# Substitutions in a minibinder against a bacterial Hpt domain

A histidine, the residue through which Hpt domains typically relay phosphoryl groups, lay in a helix at the site studied here. The target was a bacterial Hpt domain-containing protein, and the binder was a 71-residue minibinder. All structures were modeled, and every effect on binding was computed rather than measured.

Target sequence: MSPSQNFIVDWDSLAENFDNDKFAIALVVDAFLESASESLDKVRQAVQSGEGKAIAMTAHSLKGAILNFGAQMAVSQAQALENHGYGEPGGNAKELFAGLEQSVAQLVAELNNESHRYRE

Starting binder: MSKKLKAFKKRLIKLARYIANNPDFDFDDEDFDFEDFNNNDFDDDELYMVKFLIKIEKRLRRRYRARRARA

The starting binder could not be placed reliably on the target. Each trial altered the working design, meaning the best binder so far, and was compared with it.

## Trial 1: Y48T

According to the prediction, Y48T made the binder no better or worse at holding the target. With either tyrosine or the smaller threonine at this helix 3 position, its placement was too uncertain to assign contacts. The starting sequence remained the working design.

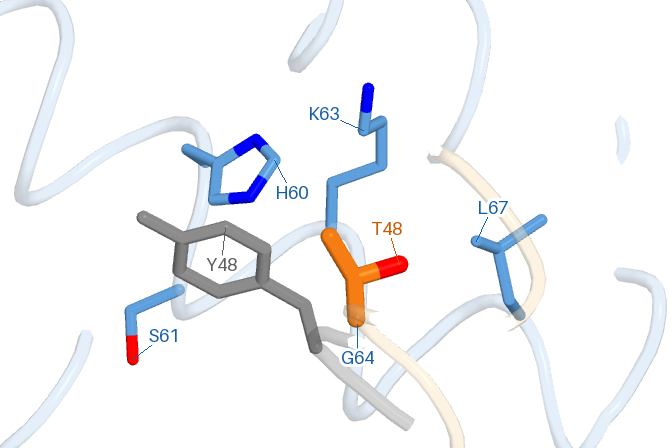
Y48T near target His60, Ser61, Lys63, Gly64 and Leu67, with the old side chain gray, the new one orange and target residues blue. Each close-up shows one of several predicted models, with close polar atoms joined by dashes; the discussion ignores those that don't recur across predictions.

## Trial 2: K9L + A20K

Two changes were made to helix 1, K9L + A20K, and the predicted outcome was improved binding. The binder now had a defined position, with its Leu9 against target Asn17 and Phe18, and its Lys20 against target Phe23. Leucine and the aliphatic stem of lysine can each cover an aromatic ring, although their contributions were not separated. Both were kept.

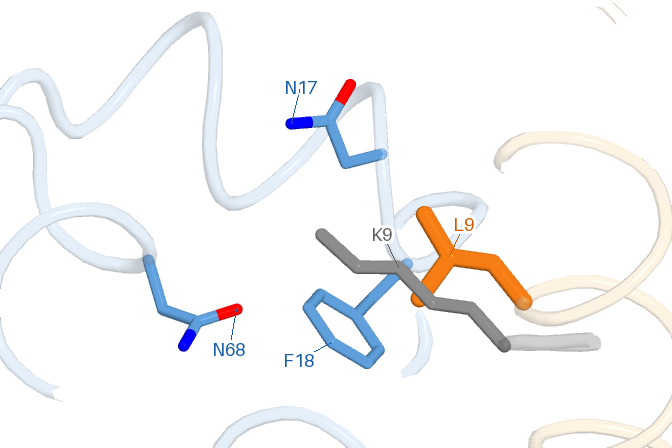
K9L with target Asn17, Phe18 and Asn68.

## Trial 3: F52W

The computed outcome of F52W was weaker binding. In helix 3, binder Phe52 had rested on target Ala31, Phe32 and Ala65, and tryptophan also reached Val28 and Asn68. Elsewhere, binder Ile13 and Ala16 gained contacts with target Asp19 and Ala24, respectively, while binder Arg59 left target Ala31. The broader contact did not explain the decline, and Phe52 stayed.

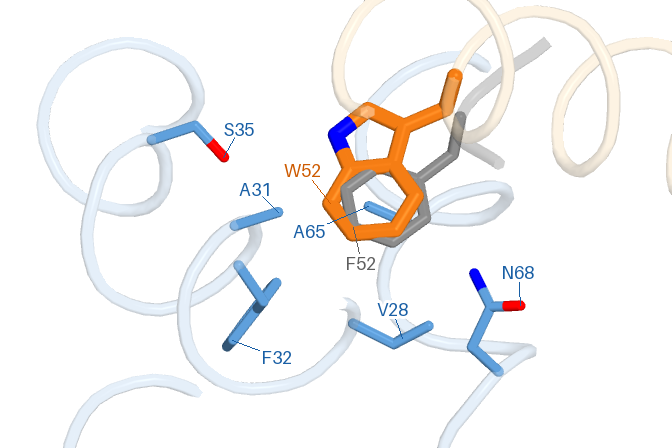
F52W with target Val28, Ala31, Phe32, Ser35, Ala65 and Asn68.

## Trial 4: M1Q + R17F + D45Q

Once M1Q + R17F + D45Q was introduced, the binder was predicted to be far weaker and could no longer be placed reliably. Its N-terminal Met1 had touched target Asn17. Its Arg17 (helix 1) had formed salt bridges with target Asp19 and Asp21, and its Asp45 (helix 3) had paired with target Lys63 while touching Leu67. Losing these charge pairs was a plausible cause, but no substitution was isolated. All were discarded.

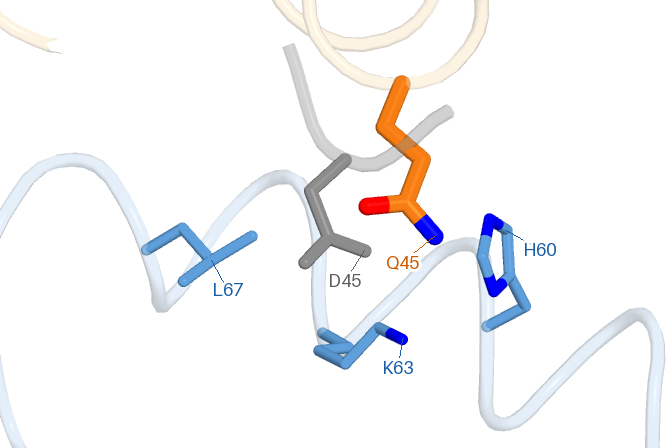
D45Q, laid onto the earlier design's pose, with target His60, Lys63 and Leu67.

## Trial 5: D45R

Introducing D45R greatly decreased the predicted affinity, and the binder again lost its defined position. Arginine put a positive charge where aspartate had paired with target Lys63, probably turning attraction into repulsion. Asp45 was retained.

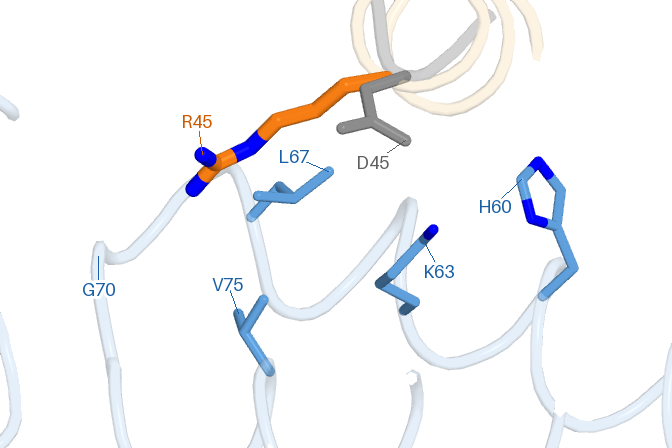
D45R, laid onto the earlier design's pose, with target His60, Lys63, Leu67, Gly70 and Val75.

## Trial 6: L9A + D45W + L53Q

L9A + D45W + L53Q left a far weaker predicted binder with no dependable placement. Alanine shortened the side chain covering target Asn17 and Phe18, tryptophan removed the charge facing target Lys63, and glutamine replaced a helix 3 leucine lying against target Asn68. Any of these could have contributed, and none was kept.

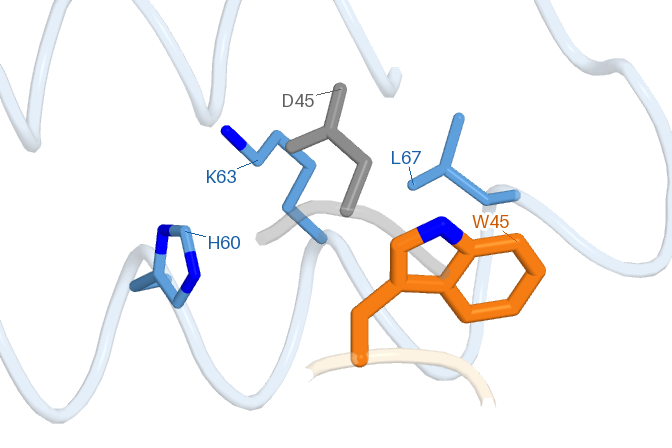
D45W, laid onto the earlier design's pose, with target His60, Lys63 and Leu67.

## Trial 7: M49Q

According to the prediction, M49Q made the binder better at holding the target. Binder Met49, in helix 3, had lain against target Leu67 and Asn68. Glutamine stayed on Leu67, reached Gly64 and formed a hydrogen bond with Asn68. Its amide probably suited this partly polar surface better than methionine's thioether, at a similar length. Gln49 entered the working design.

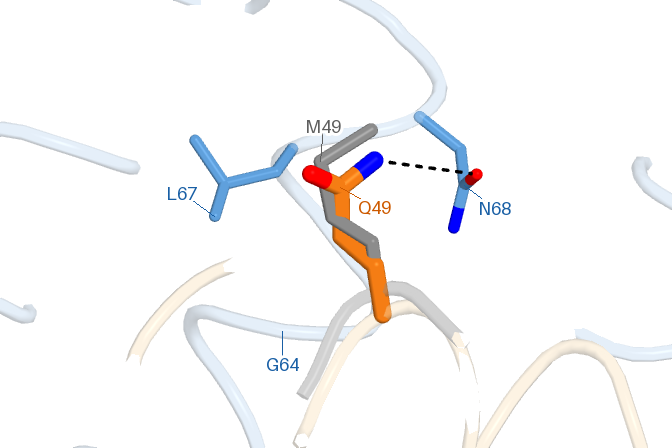
M49Q with target Gly64, Leu67 and Asn68.

## Trial 8: R17H + Y48G

The binder received R17H + Y48G, and predicted binding was essentially unchanged. Histidine gave up arginine's salt bridges to target Asp19 and Asp21, but hydrogen-bonded to Asp21 and touched Phe23. Binder Tyr48 had leaned on target His60 and Ser61, whereas glycine only grazed His60 and Gly64. Neither original side chain appeared indispensable, although opposing effects may have canceled. The working design was unchanged.

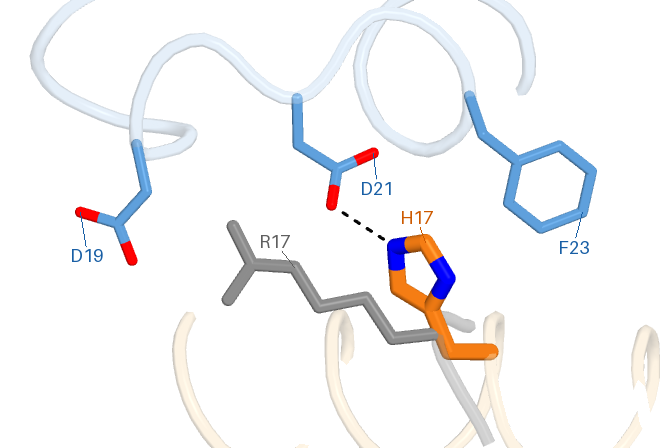
R17H with target Asp19, Asp21 and Phe23.

## Trial 9: I56L

The predicted outcome of I56L was a decline in binding. Binder Ile56, in helix 3, had contacted target Leu27, Val28 and Ala31. Leucine lost Ala31, and a new salt bridge between binder Arg63 and target Glu34 did not compensate. Isoleucine's branching near the backbone may have fitted this hydrophobic patch better, and it was retained.

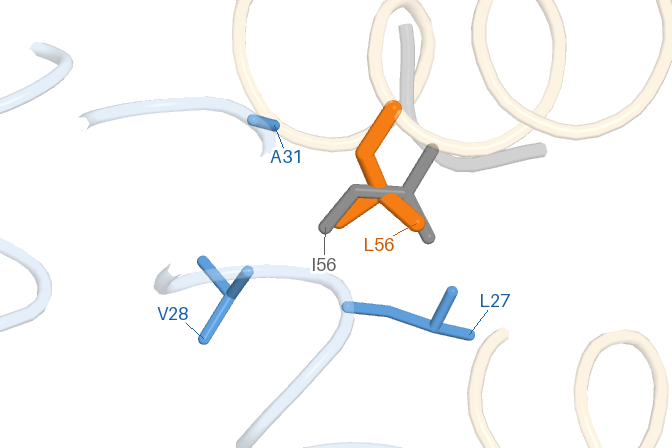
I56L with target Leu27, Val28 and Ala31.

## Trial 10: I13V + D45N + K55E

With I13V + D45N + K55E introduced, the binder became weaker in the prediction. In helix 1, valine kept isoleucine's contact with target Phe18 and added Asp21. Asn45 still touched target Leu67, but a hydrogen bond replaced the salt bridge to Lys63. Binder position 55 made no lasting contact either way, while binder Gln49 and Phe52 gained packing against target Asn68. The lost charge pair was a plausible but unproven cause, and the set was dropped.

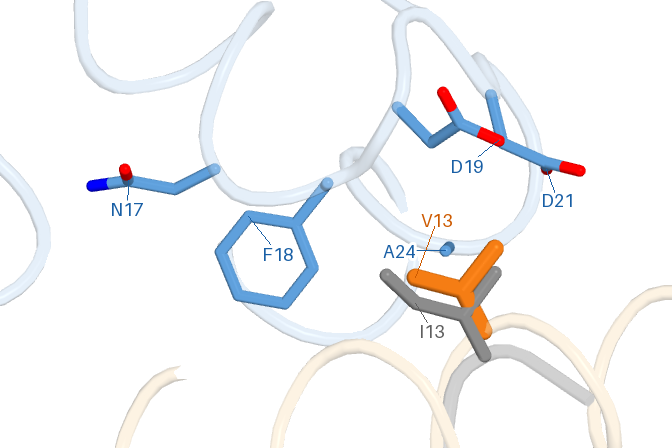
I13V with target Asn17, Phe18, Asp19, Asp21 and Ala24.

## Trial 11: K10Q + Y48G + F52W

Introducing K10Q + Y48G + F52W decreased the computed affinity. In helix 1, Gln10 brushed target Asn17 and Asp19, where lysine had made no lasting contact. Gly48 gave up the tyrosine's packing against target His60 and Ser61. Trp52 again spread to target Val28 and Asn68, while binder Ile56 lost target Leu27. The effects could not be separated, and none of the substitutions was kept.

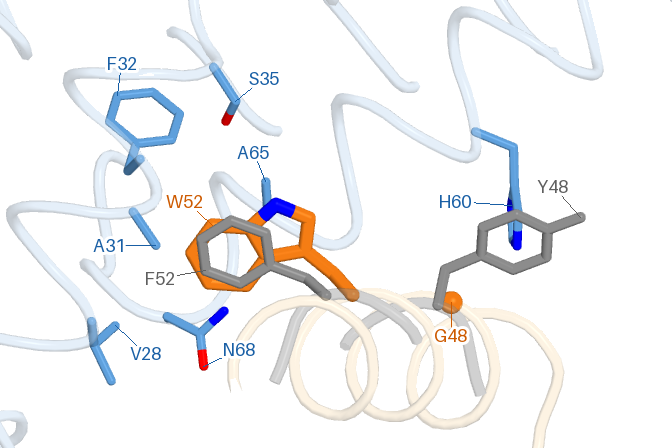
F52W and Y48G with target Val28, Ala31, Phe32, Ser35, His60, Ala65 and Asn68.

## Trial 12: P23E

P23E left the binder stronger in the prediction. Neither residue at this loop position made sustained contact with the target, although binder Ile13 gained a contact with target Asp21. The benefit was presumably indirect, perhaps from releasing proline's constraint on the backbone. Glu23 was carried forward.

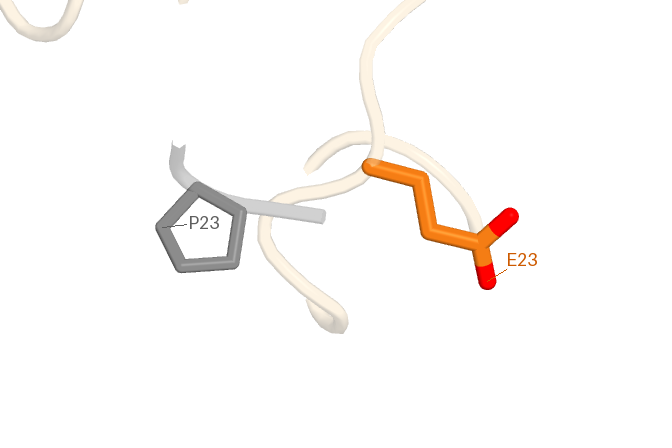
P23E, with the old binder laid onto the new pose and no target residue close enough to draw.

## Trial 13: E30V

According to the prediction, E30V made the binder worse at holding the target. This loop position stayed clear of the target with either the charged or the hydrophobic side chain, so the contacts offered no explanation. Glu30 was retained.

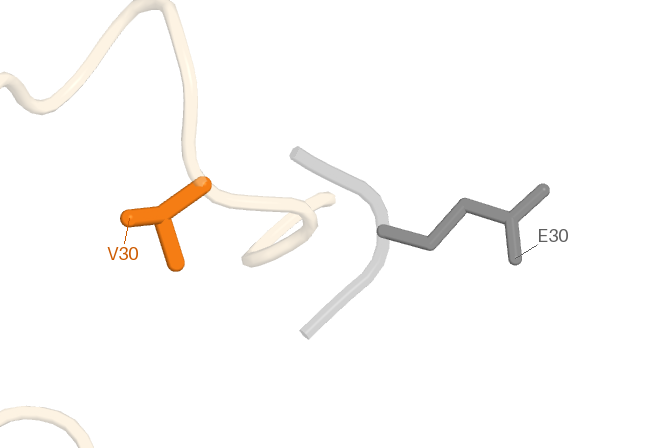
E30V, with the old binder laid onto the new pose and no target residue close enough to draw.

## Trial 14: Y48M + L53I

Helix 3 was changed by Y48M + L53I, and predicted binding declined. Methionine preserved the tyrosine's contacts with target His60 and Ser61 and added Gly64. Isoleucine only skimmed target Asn68, against which leucine had rested. That looser fit or the loss of the aromatic ring might have been responsible. Neither substitution was kept.

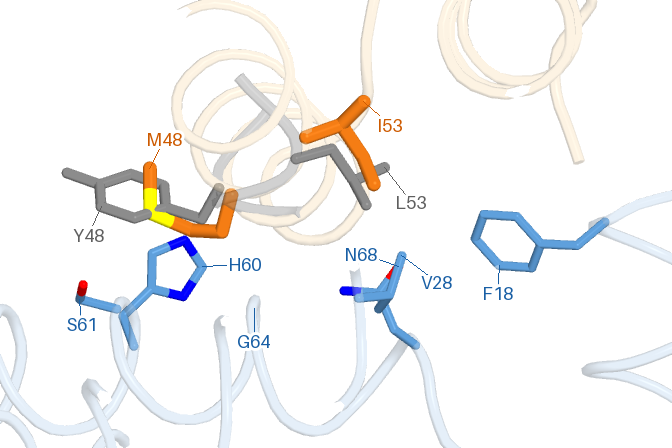
Y48M and L53I with target Phe18, Val28, His60, Ser61, Gly64 and Asn68.

## Trial 15: F52W

The computed outcome of F52W on the current working design was a loss of binding strength. Tryptophan kept phenylalanine's contacts with target Ala31, Phe32, Ala65 and Asn68 and added Gly64, but binder Ile56 lost target Leu27. The larger ring may have disturbed neighboring packing in this sequence. Phe52 stayed.

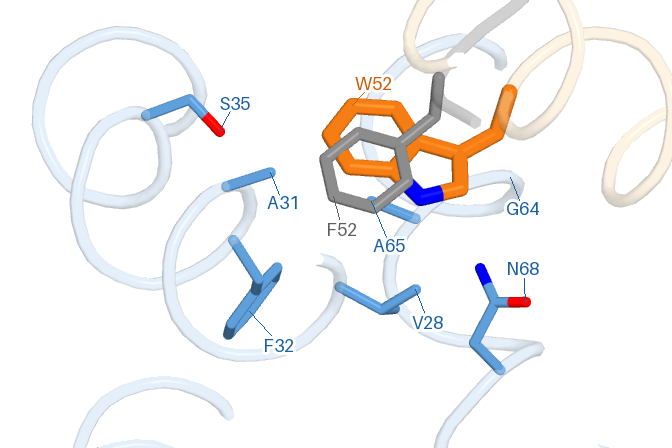
F52W with target Val28, Ala31, Phe32, Ser35, Gly64, Ala65 and Asn68.

## Trial 16: L12M

Once L12M was introduced, the binder was predicted to be far weaker. Binder Leu12, in helix 1, had made no lasting target contact. Methionine reached target Phe18, while binder Leu53 lost target Asn68. This exchange hardly explained so large a decline, and leucine may instead have supported the binder's own fold. It was retained.

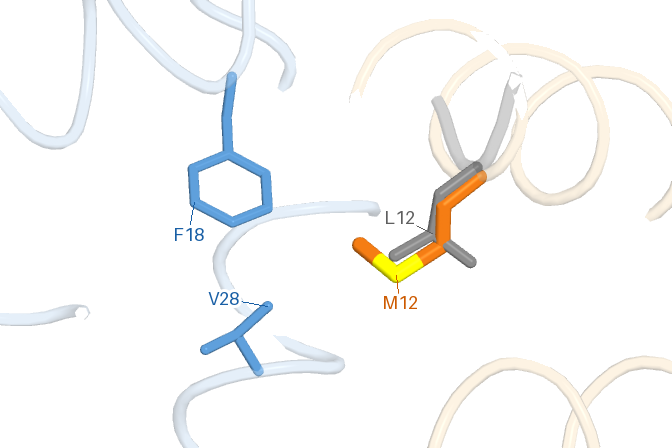
L12M with target Phe18 and Val28.

## Trial 17: R17Q + N38I + F52W

Introducing R17Q + N38I + F52W increased the predicted affinity. Gln17 gave up arginine's salt bridges and only grazed target Asp21, but binder Lys10 now paired with target Asp19. Position 38, in helix 2, stayed off the target. Trp52 kept phenylalanine's contacts and added target Val28.

Elsewhere, binder Ile13 gained target Asp19, and binder Ile19 replaced Ala16 against target Phe23. Binder Leu53 and Ile56 lost target Asn68 and Leu27, respectively. Because F52W alone had been unfavorable, the gain probably depended on one or both accompanying substitutions. All three were kept.

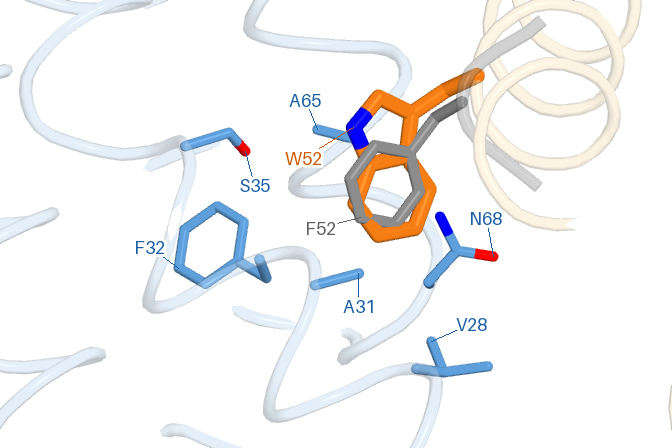
F52W with target Val28, Ala31, Phe32, Ser35, Ala65 and Asn68.

## Final design

The best design carried K9L + R17Q + A20K + P23E + N38I + M49Q + F52W. It was predicted to bind far better than the starting sequence, with a confidently modeled interface.

Final binder: MSKKLKAFLKRLIKLAQYIKNNEDFDFDDEDFDFEDFINNDFDDDELYQVKWLIKIEKRLRRRYRARRARA

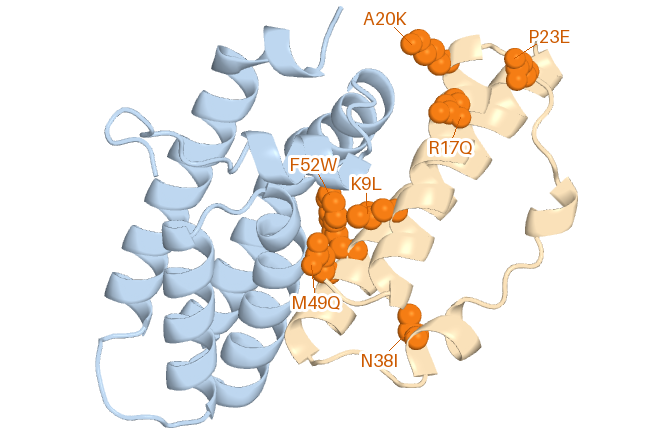
The final complex, with the target pale blue, the binder pale orange and side chains differing from the start as orange spheres.

## What the predictions favored

Binder helices 1 and 3 carried the interface. On helix 1, the predictions favored aliphatic surface against the target's phenylalanines: Leu9 and Ile13 on Phe18, and Ile19 and Lys20 on Phe23. Target Asp19 had a positive partner in binder Lys10, making arginine at position 17 dispensable in the final sequence.

On helix 3, they favored aspartate at position 45 opposite target Lys63, glutamine at 49 to hydrogen-bond with target Asn68, and isoleucine at 56 against target Ala31. An aromatic residue at 52 covered target Ala31, Phe32 and Ala65, with tryptophan favored only alongside R17Q + N38I. Binder Tyr48 lay against target His60 and Ser61, though its ring did not appear essential. Binder Leu60 on target Leu27 and binder Arg63 paired with target Glu34 extended the interface, but neither was varied.

The predictions argued against replacing binder Asp45, particularly with a positive charge, and against the conservative swaps L12M and I56L. In the binder's loop positions, they preferred glutamate to proline at 23 and to valine at 30, despite the absence of direct contact. Added contacts alone were a poor guide to predicted binding.